The surface this nanobody covers is a short helix and the neighbouring strands and loops of a UPAR/Ly6 domain-containing protein from Oncorhynchus.

Target sequence: VFVFCTGFLLFTVDCCGLRCNLCIGNGCRNTVETCRIDHDTCATVIFKYPLPISYFKRCMKMSAYMLLGSNKDIDAYCCTTNQCN

Starting nanobody: QVQLQESGGGLVQAGGSLRLSCAASGGTFSINYMAWFRQAPGKAREFAAGISLRSGSTDYEDSVKGRFTISRDNAKNTMYLQMNSLKPEDTAVYYCAALEMDIDDDGQPFYIEVYWGKGTQVTVSS

Structure prediction before any mutation:
């Protein structure tokens, strides 16, 4: 027997999508977004140009993270646990 | 909304050359960075080459350095990948990708989007 989140049929593995910190722009404060099914990572992205340095945190699909990180003017990090960014 | 269209793929013998094109259309002209990725059968999609549209700086994955050259024609809004000295290991679907970013007067990003093309097949025979 398994149950979705709570209730009759218990499925005790993750019943909600990945949750990531959401923060866009310099001086932002974290809020939390639940990722769409195709967004499988939490990302932090730092733009080294133009100055001043700015950044964002959010749900991201791995392929978008790969594009951002390939730009030498951008530092990108990702992780796959809730609010790890 | 930006749309990316790849062309120029095909079948070529080892040692040969191909030139891929990626035309961008339909969106704002705030594209800051474009890149080629490739995906061989059974493997993950990997970076091949990238170009900054603000500075013109280029970067390449180690296995393609010296053989591939990325360039852009600003007038046509088109990116190219010149692929020389092709090897069977270069066989893959090649994807064009673009980063669009708008920055406000204070230097803060207020709009960020990533676009991917549908890919073009490159097959290098022995």
């Amino acid at each position: 027997v398994f149950v979705f989140c709570t209730g009759f049929l218990l499925f005790t593995v993750d019943c909600c999508g990945l949750r990531c910190n959401l923060c866009i722009g310099n001086g932002c404060r974290n809020t939390v977004e639940t990722c769409r099914i195709d967004h499988d990572t939490c990302a932090t992205v730092i733009f080294k140009y133009p100055l001043p340095i700015s950044y964002f945190k959010r749900c991201m699909k791995m392929s978008a993270y790969m594009l951002l990180g390939s730009n030498k003017d951008i530092d990108a990090y990702c992780c796959t646990t809730n609010q790890c960014n | 909304q930006v749309q990316l269209q790849e062309s120029g793929g095909g079948l070529v013998q080892a040692g040969g050359s191909l030139r891929l094109s990626c035309a961008a259309s339909g969106g704002t002209f705030s594209i800051n960075y474009m890149a080629w990725f490739r995906q061989a059968p059974g493997k993950a999609r990997e970076f091949a080459a990238g170009i900054s549209l603000r500075s013109g700086s280029t970067d390449y994955e180690d296995s393609v350095k010296g053989r591939f050259t990325i360039s852009r024609d600003n007038a046509k809004n088109t990116m190219y990948l010149q692929m020389n000295s092709l090897k069977p290991e270069d066989t893959a679907v090649y994807y064009c990708a673009a980063l669009e970013m708008d920055i406000d007067d204070d230097g803060q990003p207020f709009y960020i989007e990533v676009y991917w093309g549908k890919g073009t097949q490159v097959t290098v025979s022995s």

Numbering is sequential along each chain and follows no antibody scheme. At the outset, binder Tyr33, Phe37, Ala97, Leu99, Val114 and Trp116 gather around the target helix, notably its Leu67, while binder Met101, Pro109 and Ile112 in CDR3 cover target Phe47. Every structure here is computed, and every effect on binding is a judgement drawn from a modelled interface, with nothing measured. Each candidate is built on the incumbent, the best design so far, and compared with it.

Owing to Y33F/M101P, the complex is predicted to weaken. Binder Tyr33 in CDR1 lies against target Leu67, Ser70 and Asn71 and hydrogen-bonds to Ser70, while binder Met101 touches target Phe47. Phenylalanine lacks the hydroxyl, and proline constrains the backbone. The candidate has no reliable pose, and either mutation could be responsible.

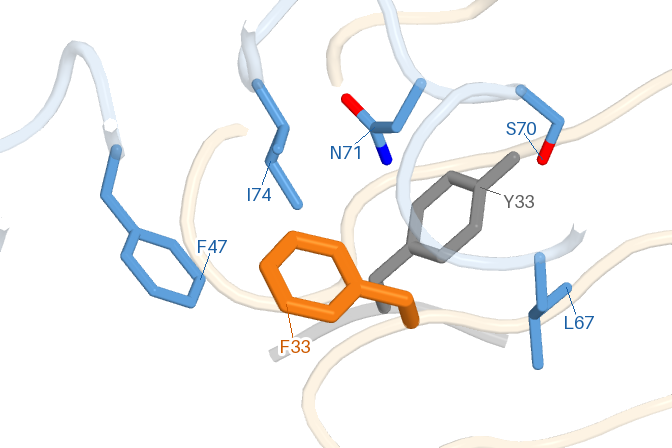
Y33F near target Leu67, Ser70 and Asn71, with the old side chain gray, the new one orange and target residues blue. Each close-up shows one of several predicted models, with close polar atoms joined by dashes; the text follows the consensus of the predictions, so the two can differ.

It would seem that Y33A/Y115S leaves predicted affinity lower. Alanine removes both the ring and the hydroxyl that meet the target helix, whereas binder Tyr115 has no consistent target contact to lose. The model cannot place this candidate with confidence. Position 33 is the natural suspect, though Tyr115 might support the CDR3 loop.

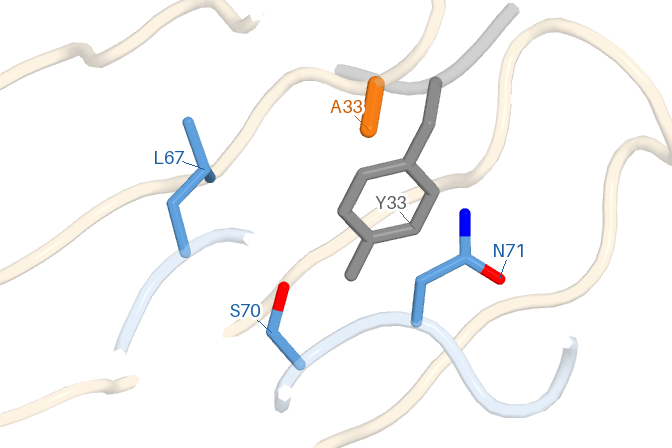
Y33A beside target Leu67, Ser70 and Asn71.

With P109V, the nanobody is expected to bind more tightly. Binder Pro109 rests on target Phe47 and Ser54. Valine keeps the Phe47 contact, and the backbone of binder Gly107 gains a hydrogen bond to target Ser54. Releasing the proline ring plausibly lets CDR3 settle along the target strand. This candidate becomes the incumbent.

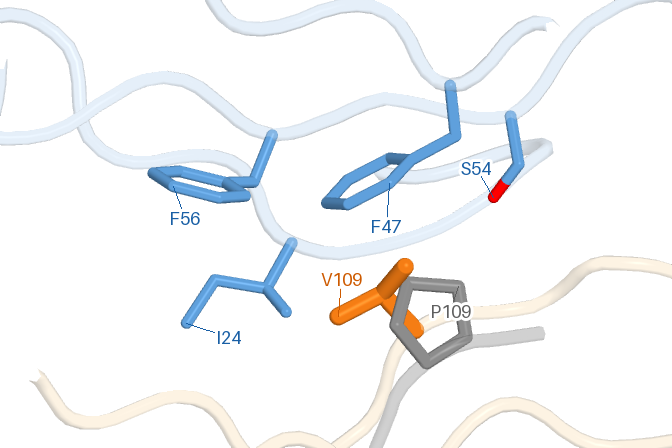
P109V among target Ile24, Phe47, Ser54 and Phe56.

Under D59G/F110Y, the modelled complex stays about as stable as before. Binder position 59 in CDR2 only grazes target Lys72, as aspartate or as glycine, and neither aromatic residue at binder position 110 holds a lasting contact. Opposite charges that are merely nearby may contribute little. The incumbent stands.

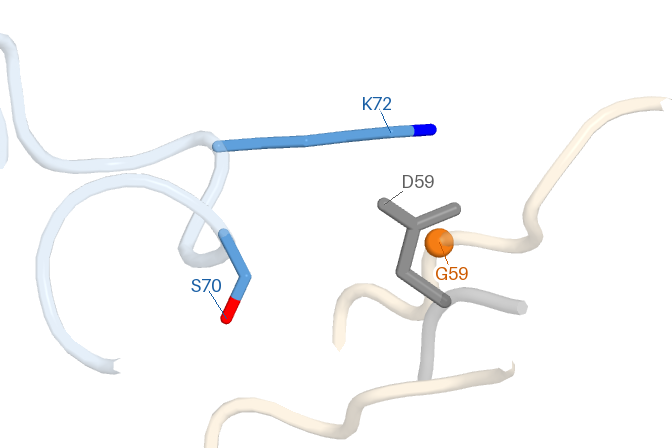
D59G near target Ser70 and Lys72.

A97V/V109A appears to leave predicted affinity far lower. In the incumbent, binder Ala97 sits against target Leu67 and binder Val109 against target Phe47. The first mutation may crowd a close fit and the second may open a gap, but no trustworthy pose emerges to show which matters.

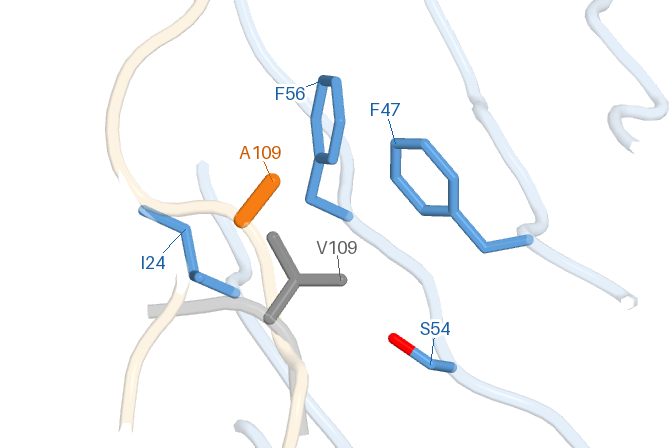
V109A with target Ile24, Phe47, Ser54 and Phe56.

As for L99V/D106N, the computed binding is looser. Binder Leu99 reaches target Leu68 on the helix, and the shorter valine might fall short of it. Binder Asp106 has no regular partner on the target, although its charge could matter indirectly. With the pose uncertain, both explanations remain conjecture.

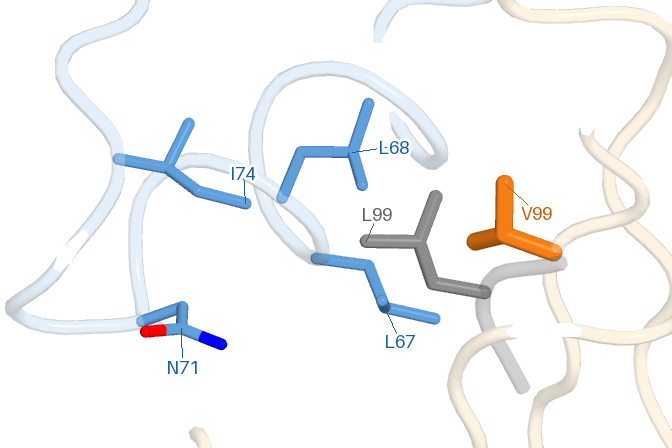
L99V facing target Leu67, Leu68, Asn71 and Ile74.

Owing to S57M/A98P, the modelled complex weakens greatly. Binder Ser57 only brushes target Lys72, and binder Ala98 only brushes target Leu67, so lost contacts hardly explain the result. No dependable pose is found. Proline may distort the base of CDR3, between two residues that grip the helix, but the methionine cannot be excluded.

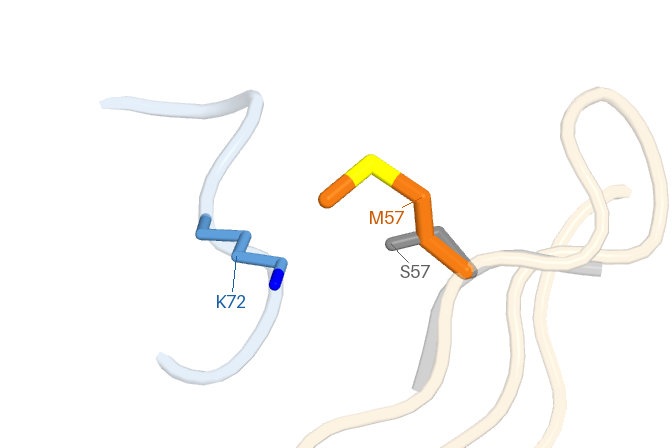
S57M near target Lys72, with the variant laid onto the earlier design's pose.

It would seem that F110I/Y111D leaves predicted affinity far higher. Neither original aromatic residue engages the target consistently. Now binder Asp111 forms a salt bridge with target Arg58, and binder Ile110 lightly touches target Ile24. Among other shifts, the backbone of binder Val109 gains a hydrogen bond to target Ser54 and binder Ile103 meets target Pro50. Charge pairing is an attractive explanation, though the two mutations are not separated. Both pass into the new incumbent.

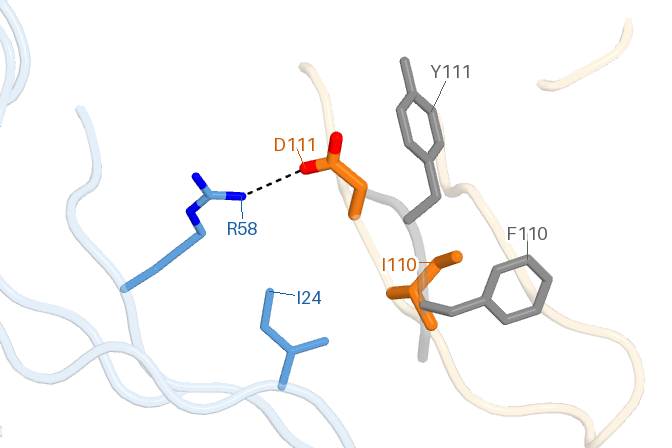
Y111D and F110I with target Arg58 and Ile24.

With R54N/V114D, the nanobody is expected to bind much more tightly. Binder Arg54 in CDR2 only skims target Tyr49 and Pro50, whereas asparagine settles against Tyr49. Binder Val114 offers nonpolar contact to target Ala64 and Leu67. Aspartate gives up Leu67 but makes a salt bridge with target Lys61 and hydrogen bonds to Ser63 and the Ala64 backbone. The start of a helix, with its exposed amide groups, generally suits a carboxylate.

CDR3 also rearranges. Binder Gln108 leaves target Asn26 for Ile24 and the Tyr55 backbone, the backbone of binder Ile110 bonds to target Arg58, and binder Ile103 loses target Pro50. The credit belongs to the two mutations jointly, and this candidate takes over as incumbent.

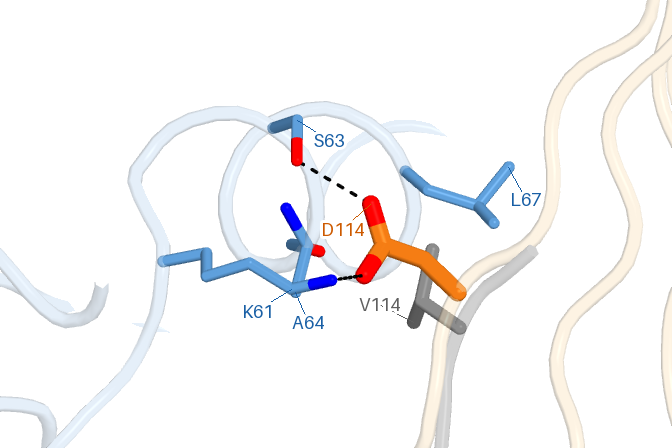
V114D among target Lys61, Ser63, Ala64 and Leu67.

Under Y33W, the complex is predicted to hold much as before. Tryptophan covers target Leu67, Ser70 and Asn71 and keeps a hydrogen bond to Ser70, though not the one tyrosine makes to that residue's backbone. A large ring bearing a hydrogen-bond donor seems sufficient here, which would fit the earlier setbacks involving phenylalanine and alanine. The incumbent keeps Tyr33.

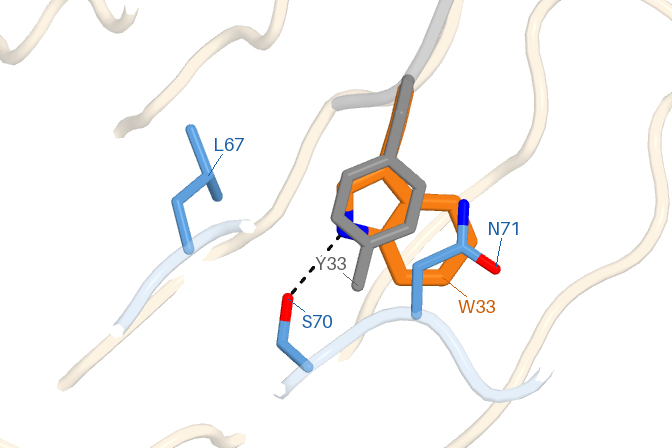
Y33W against target Leu67, Ser70 and Asn71.

Q108D appears to leave predicted affinity lower. Binder Gln108 lies against target Ile24 and Ser54 and hydrogen-bonds to the Tyr55 backbone. Aspartate makes only glancing contacts, and the neighbouring backbone bond from binder Val109 to target Ser54 also disappears. A shorter, charged side chain that cannot donate a hydrogen bond probably fails to secure the loop against this strand.

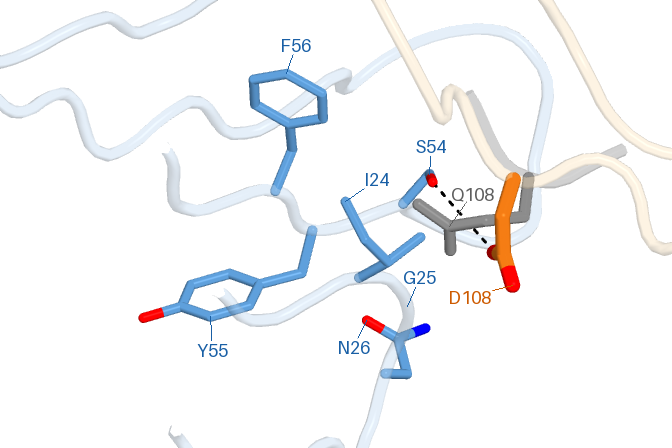
Q108D near target Ile24, Gly25, Ser54 and Tyr55.

As for Y33W/S52R, computed binding is about that of the incumbent. Tryptophan again lies on the helix, here with an added bond to the target Leu67 backbone. Binder Ser52 has no steady partner, while arginine hydrogen-bonds to target Asn71 and forms a salt bridge with Asp73. The extra contacts do not explain the flat result, though the cost of desolvating and ordering an arginine may offset them. Neither mutation is kept.

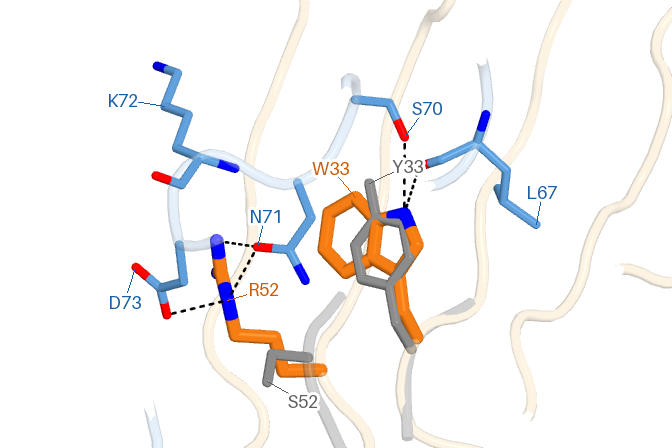
Y33W and S52R with target Leu67, Ser70, Asn71 and Asp73.

With Y33W/S55T, the modelled complex remains about as strong. Tryptophan keeps its hydrogen bond to target Ser70, and binder position 55 touches target Tyr49 as either serine or threonine. The added methyl group seems to offer little, and the incumbent is unchanged.

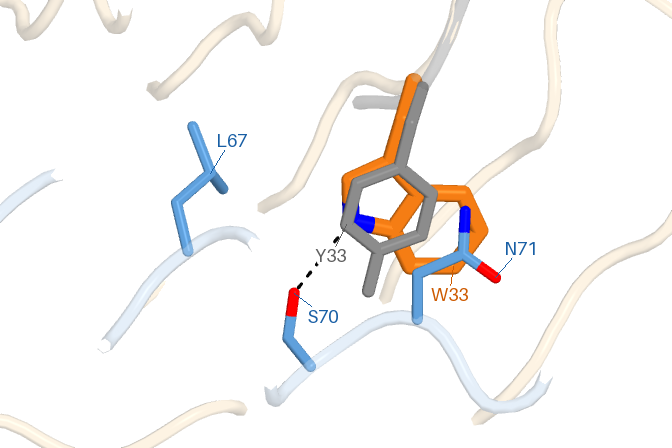
Y33W alongside target Leu67, Ser70 and Asn71.

It would seem that I112V leaves predicted affinity roughly where it was. Binder Ile112 occupies a hydrophobic patch between helix and strands, formed by target Phe47, Phe56, Met60 and Leu68. Valine loses Met60 but keeps the other three, which is apparently enough. Isoleucine stays.

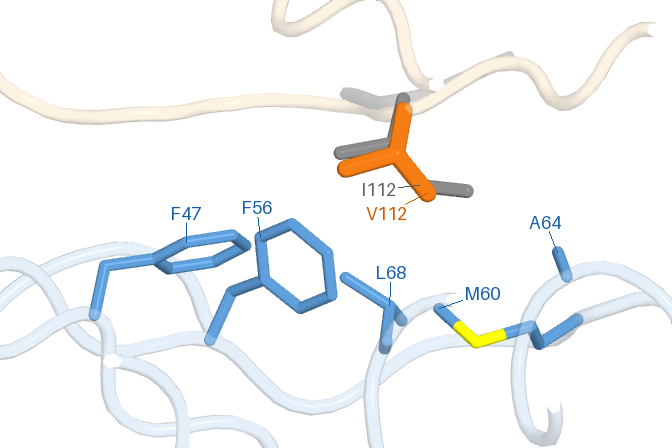
I112V among target Phe47, Phe56, Met60 and Leu68.

With V109I, the nanobody is expected to bind far more loosely. In the incumbent, binder Val109 touches target Phe47 and Ser54 and bonds to Ser54 through its backbone. Isoleucine retains only Phe47. Binder Gln108 also loses its bond to target Tyr55, and binder Ile112 loses target Phe47 and Met60. One extra carbon seems to prise the loop from its seat, so Val109 remains.

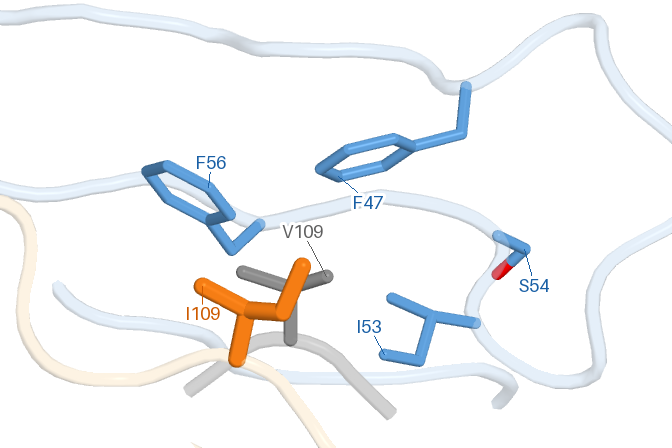
V109I beside target Phe47, Ile53, Ser54 and Phe56.

Under N54S/S55G, the complex is predicted to stay essentially as strong. Binder Asn54 and Ser55 both rest on target Tyr49, and neither smaller replacement keeps a steady contact. This CDR2 patch therefore looks dispensable, which hints that Asp114 contributes more to the earlier gain than Asn54 does, although removing Arg54 may itself help. The incumbent is retained.

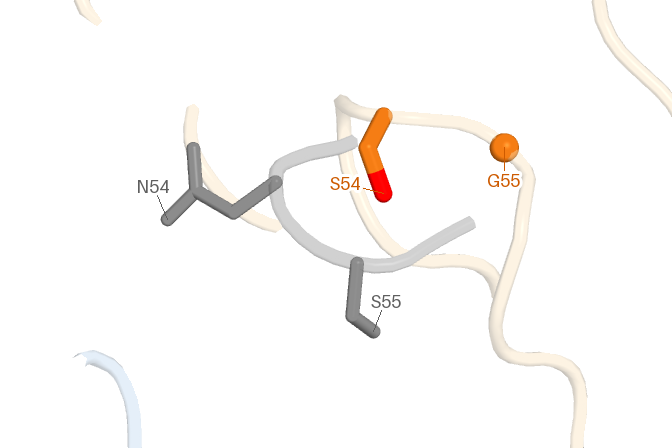
N54S and S55G, with the old binder laid onto the new pose and no target residue close enough to draw.

The best design overall carries R54N/P109V/F110I/Y111D/V114D. It is predicted to bind far better than the starting nanobody, and its interface is modelled with confidence.

Final nanobody: QVQLQESGGGLVQAGGSLRLSCAASGGTFSINYMAWFRQAPGKAREFAAGISLNSGSTDYEDSVKGRFTISRDNAKNTMYLQMNSLKPEDTAVYYCAALEMDIDDDGQVIDIEDYWGKGTQVTVSS

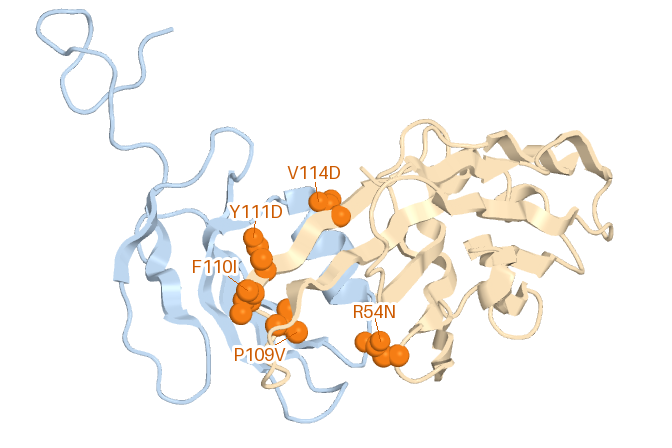
The whole final complex, with the target pale blue, the binder pale orange and side chains that differ from the start as orange spheres.

For this target, the predictions favor a hydrophobic centre bordered by well-placed polar groups. Around target Leu67, Leu68 and Ser70, they favor keeping binder Phe37, Ala97 and Leu99, with tyrosine or tryptophan at binder position 33. The patch around target Phe47 and Phe56 accepts isoleucine or valine at binder position 112, whereas valine is the best residue tried at 109. Binder Gln108 and the backbone of binder residues 107 to 110 supply hydrogen bonds along the target strand from Ser54 to Arg58. Acidic side chains suit the basic border, where binder Asp111 pairs with target Arg58 and binder Glu113 and Asp114 pair with target Lys61.

The predictions argue most directly against isoleucine at binder position 109 and aspartate at 108. On the less certain evidence of paired mutations, they also discourage proline at 98 or 101, a larger residue at 97, smaller ones at 99 or 109, and loss of the donor-bearing ring at 33. Extra CDR2 contacts with target Tyr49 or Asp73 show no clear predicted benefit, so the features to preserve are the grip on the helix and the fit of CDR3.